Engineer: The target is a DUF116 domain-containing protein from a Euryarchaeota archaeon, possibly just one domain of it, and the binder is a nanobody.

Target sequence: MEDLIEKVMKFGVDFGTRAAVKSVLSKLNADVDRADEVYVKIKNRLNMRAFTRVPYKDRVIFLPHCMRSSEKCQAEFGSDGYDCVHCGCCNISEIVIEAKRLGYRVHVVPGGSMVFKIWNRNPPKAALGVACYFELSEALEKIGHMGVPAVGVPLDRDGCKDTLVNVNEVLRVMRK

Starting nanobody: EVQLVESGGGLVQAGGSLRLSCVASGITVETAYLAWYRQPPGNERDWVATILYDAIYYADSVKGRFTVSRDNAKNTLYLQMNSLEPEDTATYYCWDTRNRIWGQGTLVTVSS

How does the starting design sit?

Analyst: Every structure and binding effect here comes from prediction, with no laboratory measurement behind it. Numbering is sequential along each chain, not by an antibody scheme.

The nanobody lies across a target loop, V85 to C90, and the neighbouring helices. Its Y37, T50, W95 and T97 hydrogen-bond to the loop's backbone, while framework W47 rests against target V85, H86 and C87. Binder Y33, L52 and Y57 cover a patch running from that loop to helical S93, E94 and I97. Binder R98 forms a salt bridge with target E94.

Engineer: The first step is R98E, in CDR3. What happens?

Analyst: Predicted binding is greatly reduced. Besides pairing with target E94, the arginine lies against V167 and hydrogen-bonds to N168. With glutamate, the nanobody has no reliable placement, plausibly because a negative charge now faces E94. The starting design remains the parent, the best so far, on which each step builds.

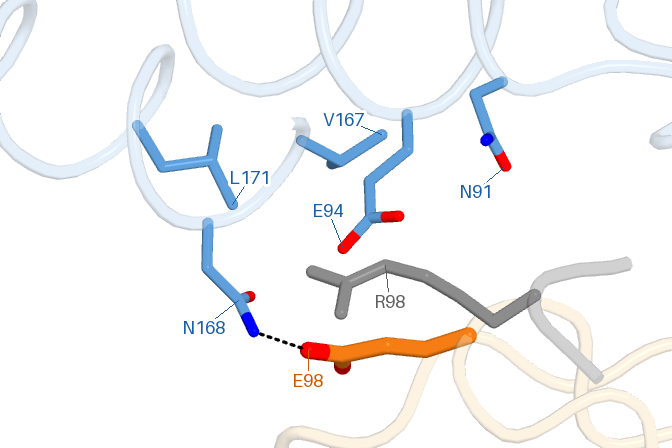
R98E beside target E94, V167 and N168, with the old side chain gray, the new one orange and target residues blue. In every panel, a dashed line is a polar contact in that particular model; the description keeps to bonds found in a majority of the models.

Engineer: What about Y53Q with Y57L, both in CDR2?

Analyst: The pair is expected to hurt badly. Binder Y53 only grazes target R175, whereas Y57 sits against H86 and I97. That makes the loss of the Y57 ring the likelier cause, but the swaps come together and the variant's pose is too uncertain to separate them.

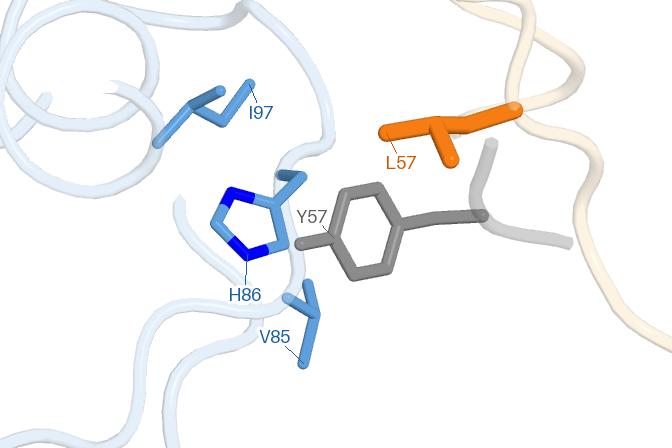
Y57L with target V85, H86 and I97.

Engineer: And Y33S in CDR1, together with Y57D?

Analyst: The modelled interface deteriorates sharply. Binder Y33 covers target G88, S93 and E94 and hydrogen-bonds to S93. Both swaps replace broad rings with small polar groups, which probably removes much of the packing. No dependable pose emerges, and neither swap can be blamed alone.

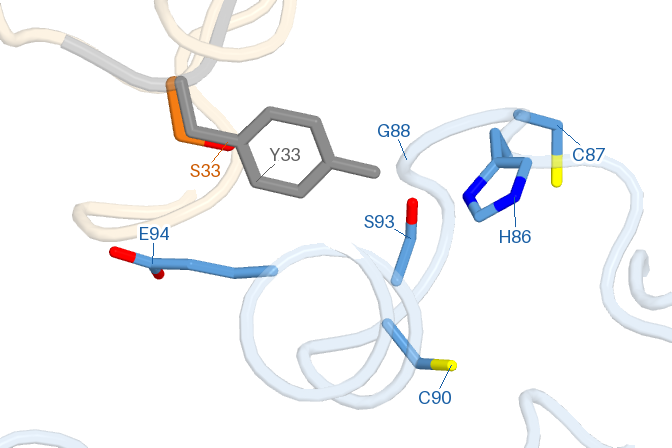
Y33S, laid onto the earlier design's pose, with target G88, S93 and E94.

Engineer: How does Y53F fare with T97M in CDR3?

Analyst: Predicted binding is much reduced, and the docking becomes uncertain. Binder T97 sits against target G88 and hydrogen-bonds to its backbone. Methionine is longer and has no hydroxyl, so it may fit poorly against the loop, although Y53F could contribute too.

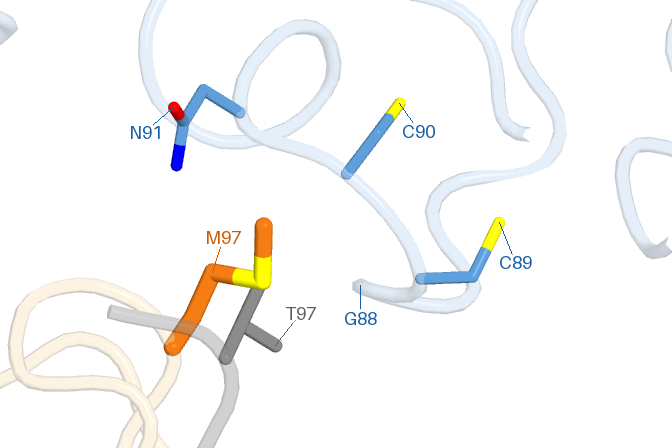
T97M with target G88, C89, C90 and N91.

Engineer: What follows from E30S in CDR1 plus T97N?

Analyst: The modelled interface improves, and this becomes the parent. Binder position 30 has no consistent target contact before or after. N97 still rests on target G88, but its hydrogen bonds go to the C90 backbone and N91. An amide can both donate and accept, which may suit this loop, though this step alone cannot assign the credit.

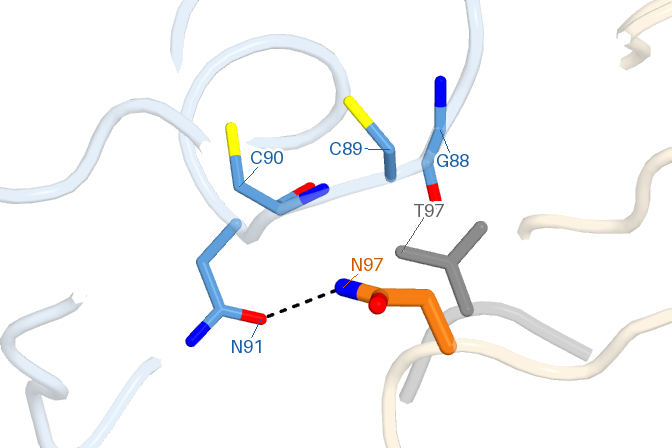
T97N with target G88, C90 and N91.

Engineer: On that parent, what does Y57F do?

Analyst: It is expected to hurt. Phenylalanine lies against target H86 and I97 as tyrosine does, so the contacts don't explain why losing the hydroxyl matters.

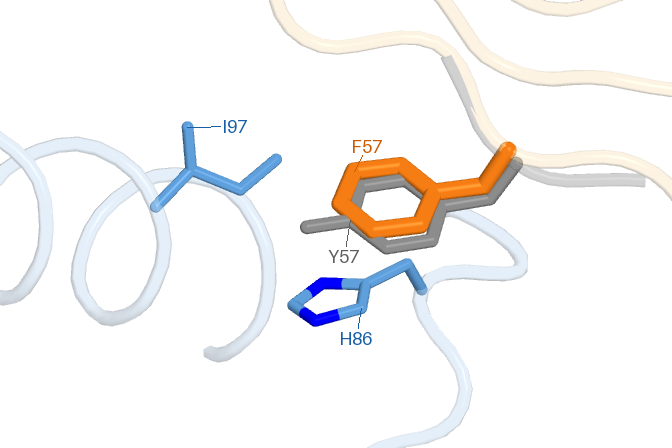
Y57F with target H86 and I97.

Engineer: And Y57R?

Analyst: Predicted binding is reduced by a wide margin, with no trustworthy pose. A flexible, charged chain is probably a poor substitute for a flat ring against target H86 and hydrophobic I97.

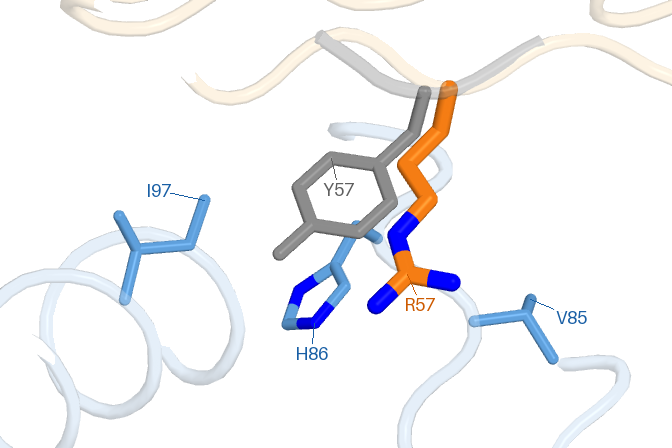
Y57R with target V85, H86 and I97.

Engineer: What about L52K, also in CDR2?

Analyst: The modelled interface deteriorates severely. Leucine nestles against E94 and I97 on the target helix. Lysine could in principle pair with E94, but the nanobody finds no convincing placement, suggesting that branched, nonpolar packing is worth more here than a complementary charge.

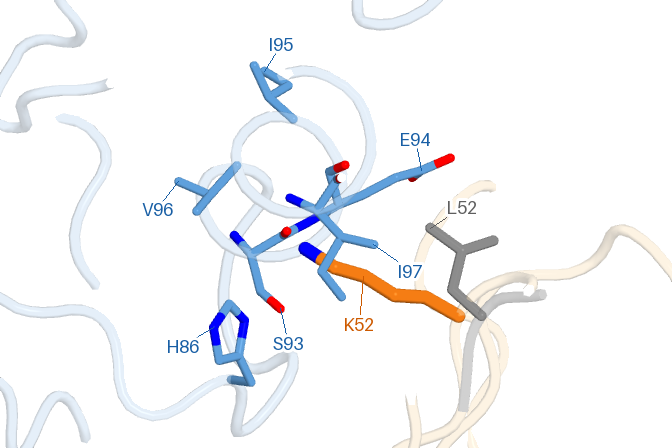
L52K, laid onto the earlier design's pose, with target S93, E94 and I97.

Engineer: Suppose the step is L52V with Y57V.

Analyst: That is expected to hurt greatly, and the pose is again unresolved. Both original residues touch target I97. Valine is hydrophobic but shorter, so it may fail to reach the helix from one position or both.

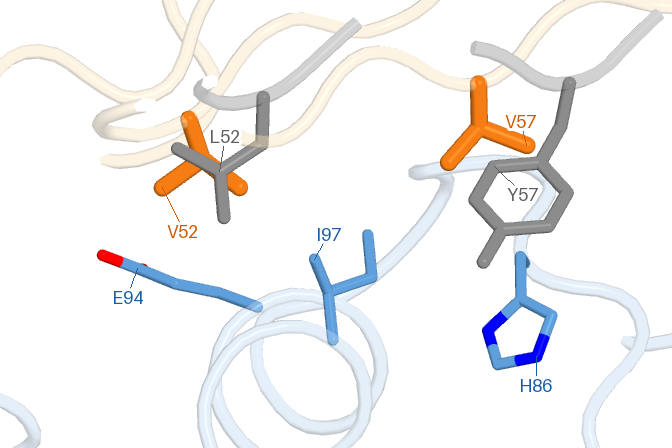
L52V and Y57V with target H86, E94 and I97.

Engineer: What happens with N97T, restoring the threonine?

Analyst: Predicted binding is reduced. The residue again bonds to the backbone of target G88 and gives up C90 and N91. Because binder S30 stays in place, this comparison isolates position 97 and shows that asparagine itself is favored. The parent keeps it.

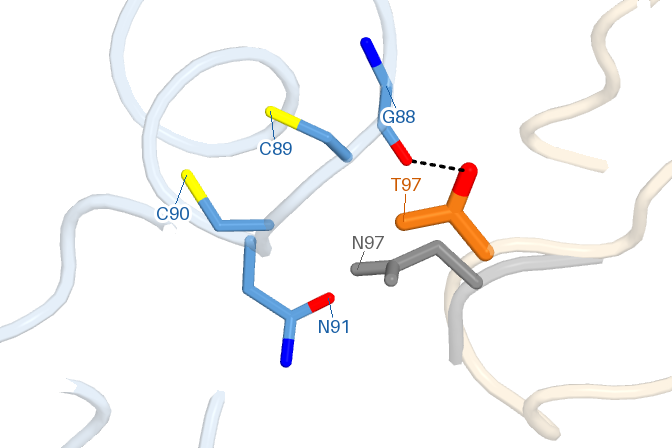
N97T with target G88, C90 and N91.

Engineer: How about A55Q in CDR2?

Analyst: The modelled interface deteriorates. Alanine and glutamine both touch target I97, so the contacts offer no clear reason. A larger polar group may be less comfortable beside that hydrophobic side chain.

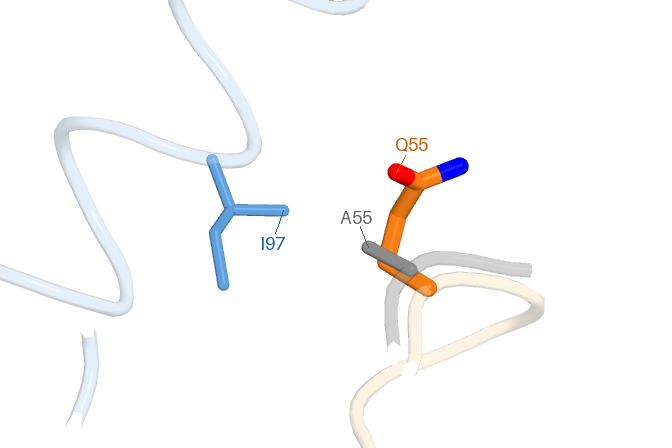
A55Q with target I97.

Engineer: And Y57L by itself?

Analyst: Predicted binding is strongly reduced, with no credible pose to replace the packing on target H86 and I97. This swap could therefore account for the earlier loss alongside Y53Q, though the parent differs. Since phenylalanine costs less than leucine, ring shape seems to matter beyond hydrophobicity.

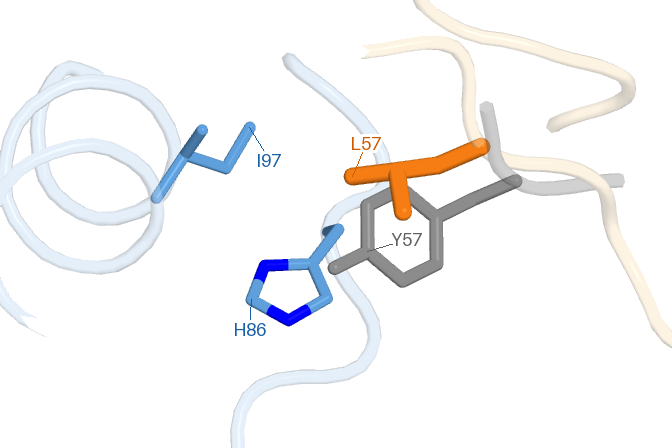
Y57L with target H86 and I97.

Engineer: What does Y33L with L52R give?

Analyst: Together they are expected to hurt. Binder L33 stays against target S93 and E94, but loses the tyrosine's hydrogen bonds to G88 and S93 and its packing on G88 and I97. R52 keeps contact with E94 and I97 and adds a salt bridge to E94, yet comes close to the positive target R175.

Elsewhere, binder R98 stops packing against E94, and N97 trades its bond to N91 for one to the G88 backbone. Repulsion from R175 or crowding around E94 might outweigh the new salt bridge, but the swaps are not separated here.

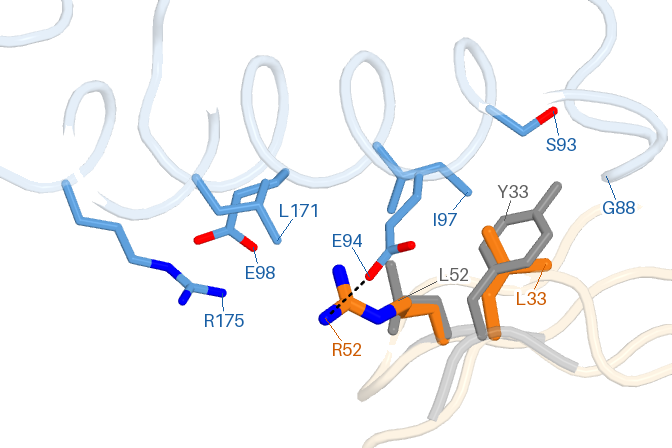
Y33L and L52R with target S93, E94, I97 and R175.

Engineer: And Y33L by itself?

Analyst: Predicted binding is improved, so L33 joins S30 and N97 in the parent. Leucine again rests on target S93 and E94 without the tyrosine's hydrogen bonds. Binder W47 gains packing on V85 relative to the previous parent, and N97 again exchanges N91 for the G88 backbone.

The smaller side chain may let the nanobody settle better against the loop. The comparison also points to L52R as the liability in the preceding step.

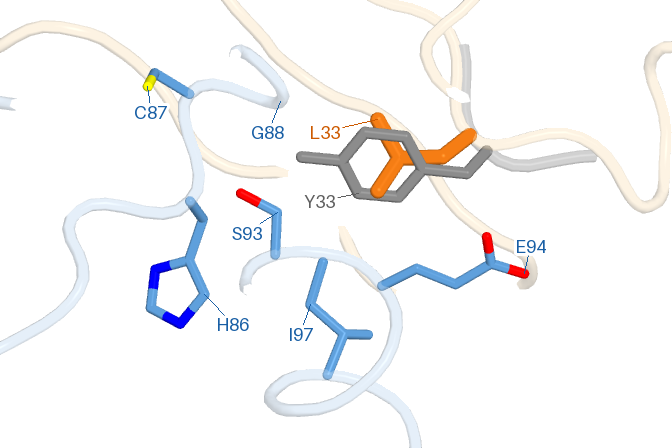
Y33L with target G88, S93, E94 and I97.

Engineer: From there, what does T50H in CDR2 do?

Analyst: The modelled interface deteriorates drastically. Threonine hydrogen-bonds to the backbone of target H86, while the histidine variant cannot be placed with confidence. Its ring is probably too bulky for a site where a short hydroxyl reaches the loop.

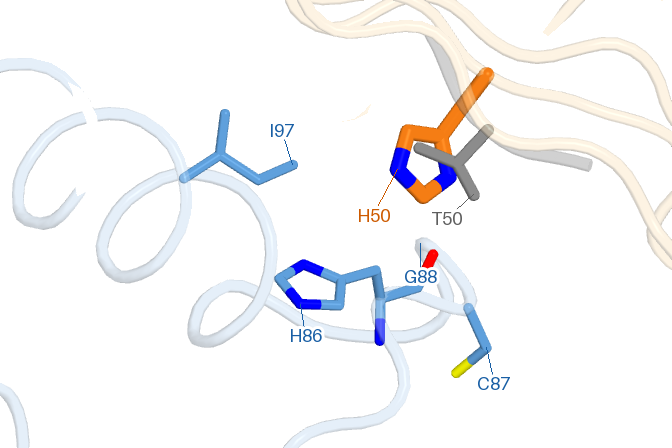
T50H with target H86, C87 and G88.

Engineer: What about N97V?

Analyst: That swap is expected to hurt. Asparagine bonds to the backbone of target G88 and C90, whereas valine merely leans on G88. Taken with the threonine result, this suggests the position rewards a polar group able to reach along the loop to C90.

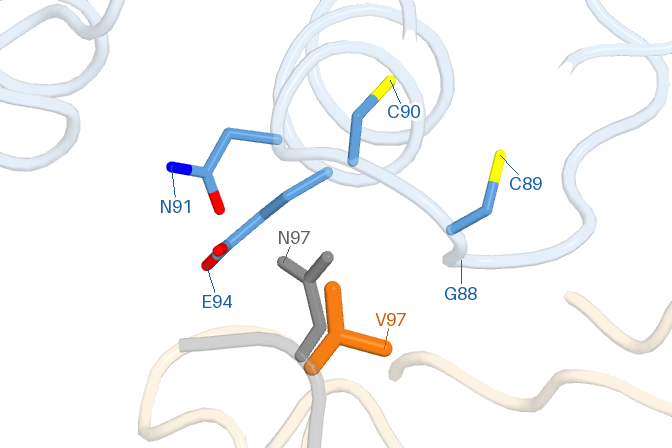
N97V with target G88, C89, C90 and N91.

Engineer: And R98S?

Analyst: Predicted binding is heavily reduced. Serine hydrogen-bonds to target E94, but the salt bridge, the packing on E94 and V167, and the bond to N168 all disappear. Binder W47 and T50 gain bonds to the C87 backbone without making up the loss. Arginine's charge and reach probably both matter.

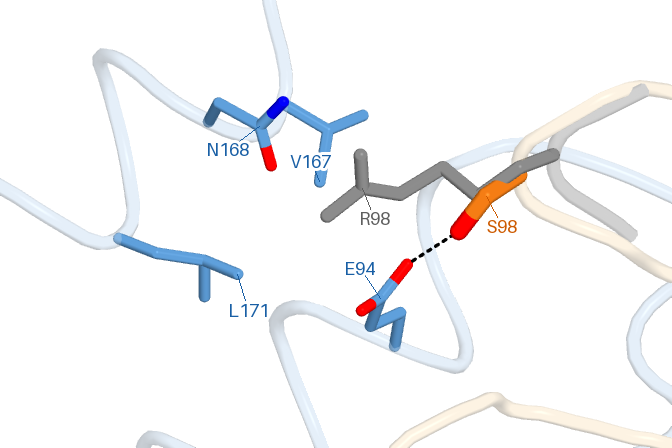
R98S with target E94, V167 and N168.

Engineer: How does A55L fare with R98N?

Analyst: The modelled interface deteriorates greatly. Binder L55 lies against target I97 and R101, where this parent's alanine only brushes I97, and T50 gains a bond to the C87 backbone. N98, however, hardly reaches E94 and loses V167 and N168. Given the other swaps at 98, losing arginine is the likely cause, and the effect of A55L alone is unknown.

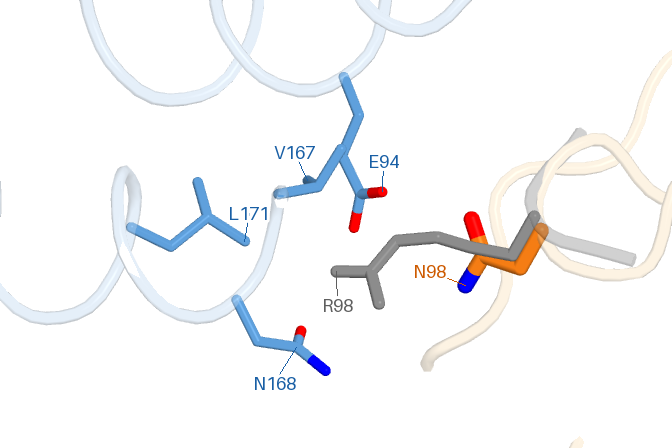
R98N with target E94, V167 and N168.

Engineer: Which design is best overall?

Analyst: The one carrying E30S, Y33L and T97N. Its predicted binding is greatly improved over the start, and its interface is modelled with confidence.

Final nanobody: EVQLVESGGGLVQAGGSLRLSCVASGITVSTALLAWYRQPPGNERDWVATILYDAIYYADSVKGRFTVSRDNAKNTLYLQMNSLEPEDTATYYCWDNRNRIWGQGTLVTVSS

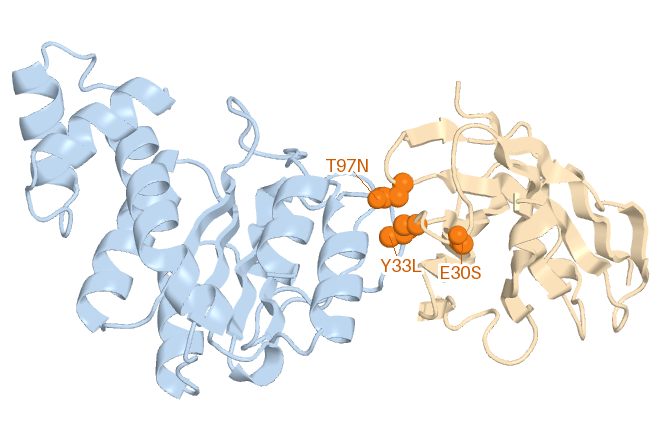
The whole final complex, with the target pale blue, the binder pale orange and the side chains from E30S, Y33L and T97N as orange spheres.

Engineer: So what does this target want from a binder?

Analyst: The predictions favor hydrogen bonds along the backbone of the target loop: binder T50 to H86, Y37 to C87, W95 to G88, and N97 to G88 and C90, with W47 packed alongside. Asparagine is preferred at 97 over threonine or valine, and threonine at 50 over histidine. Y37, W47 and W95 are never varied, so their importance rests on contacts alone.

Toward the helix bearing target S93, E94 and I97, they favor leucines at binder positions 33 and 52 and an aromatic ring at 57, preferably tyrosine. At 98 they favor arginine, which pairs with target E94 and extends to V167 and N168.

They argue against a positive charge at binder position 52, glutamine at 55, a nonaromatic residue at 57, and a short or acidic one at 98. An added salt bridge or hydrogen bond need not improve predicted binding, so each swap is best judged by how the whole interface responds.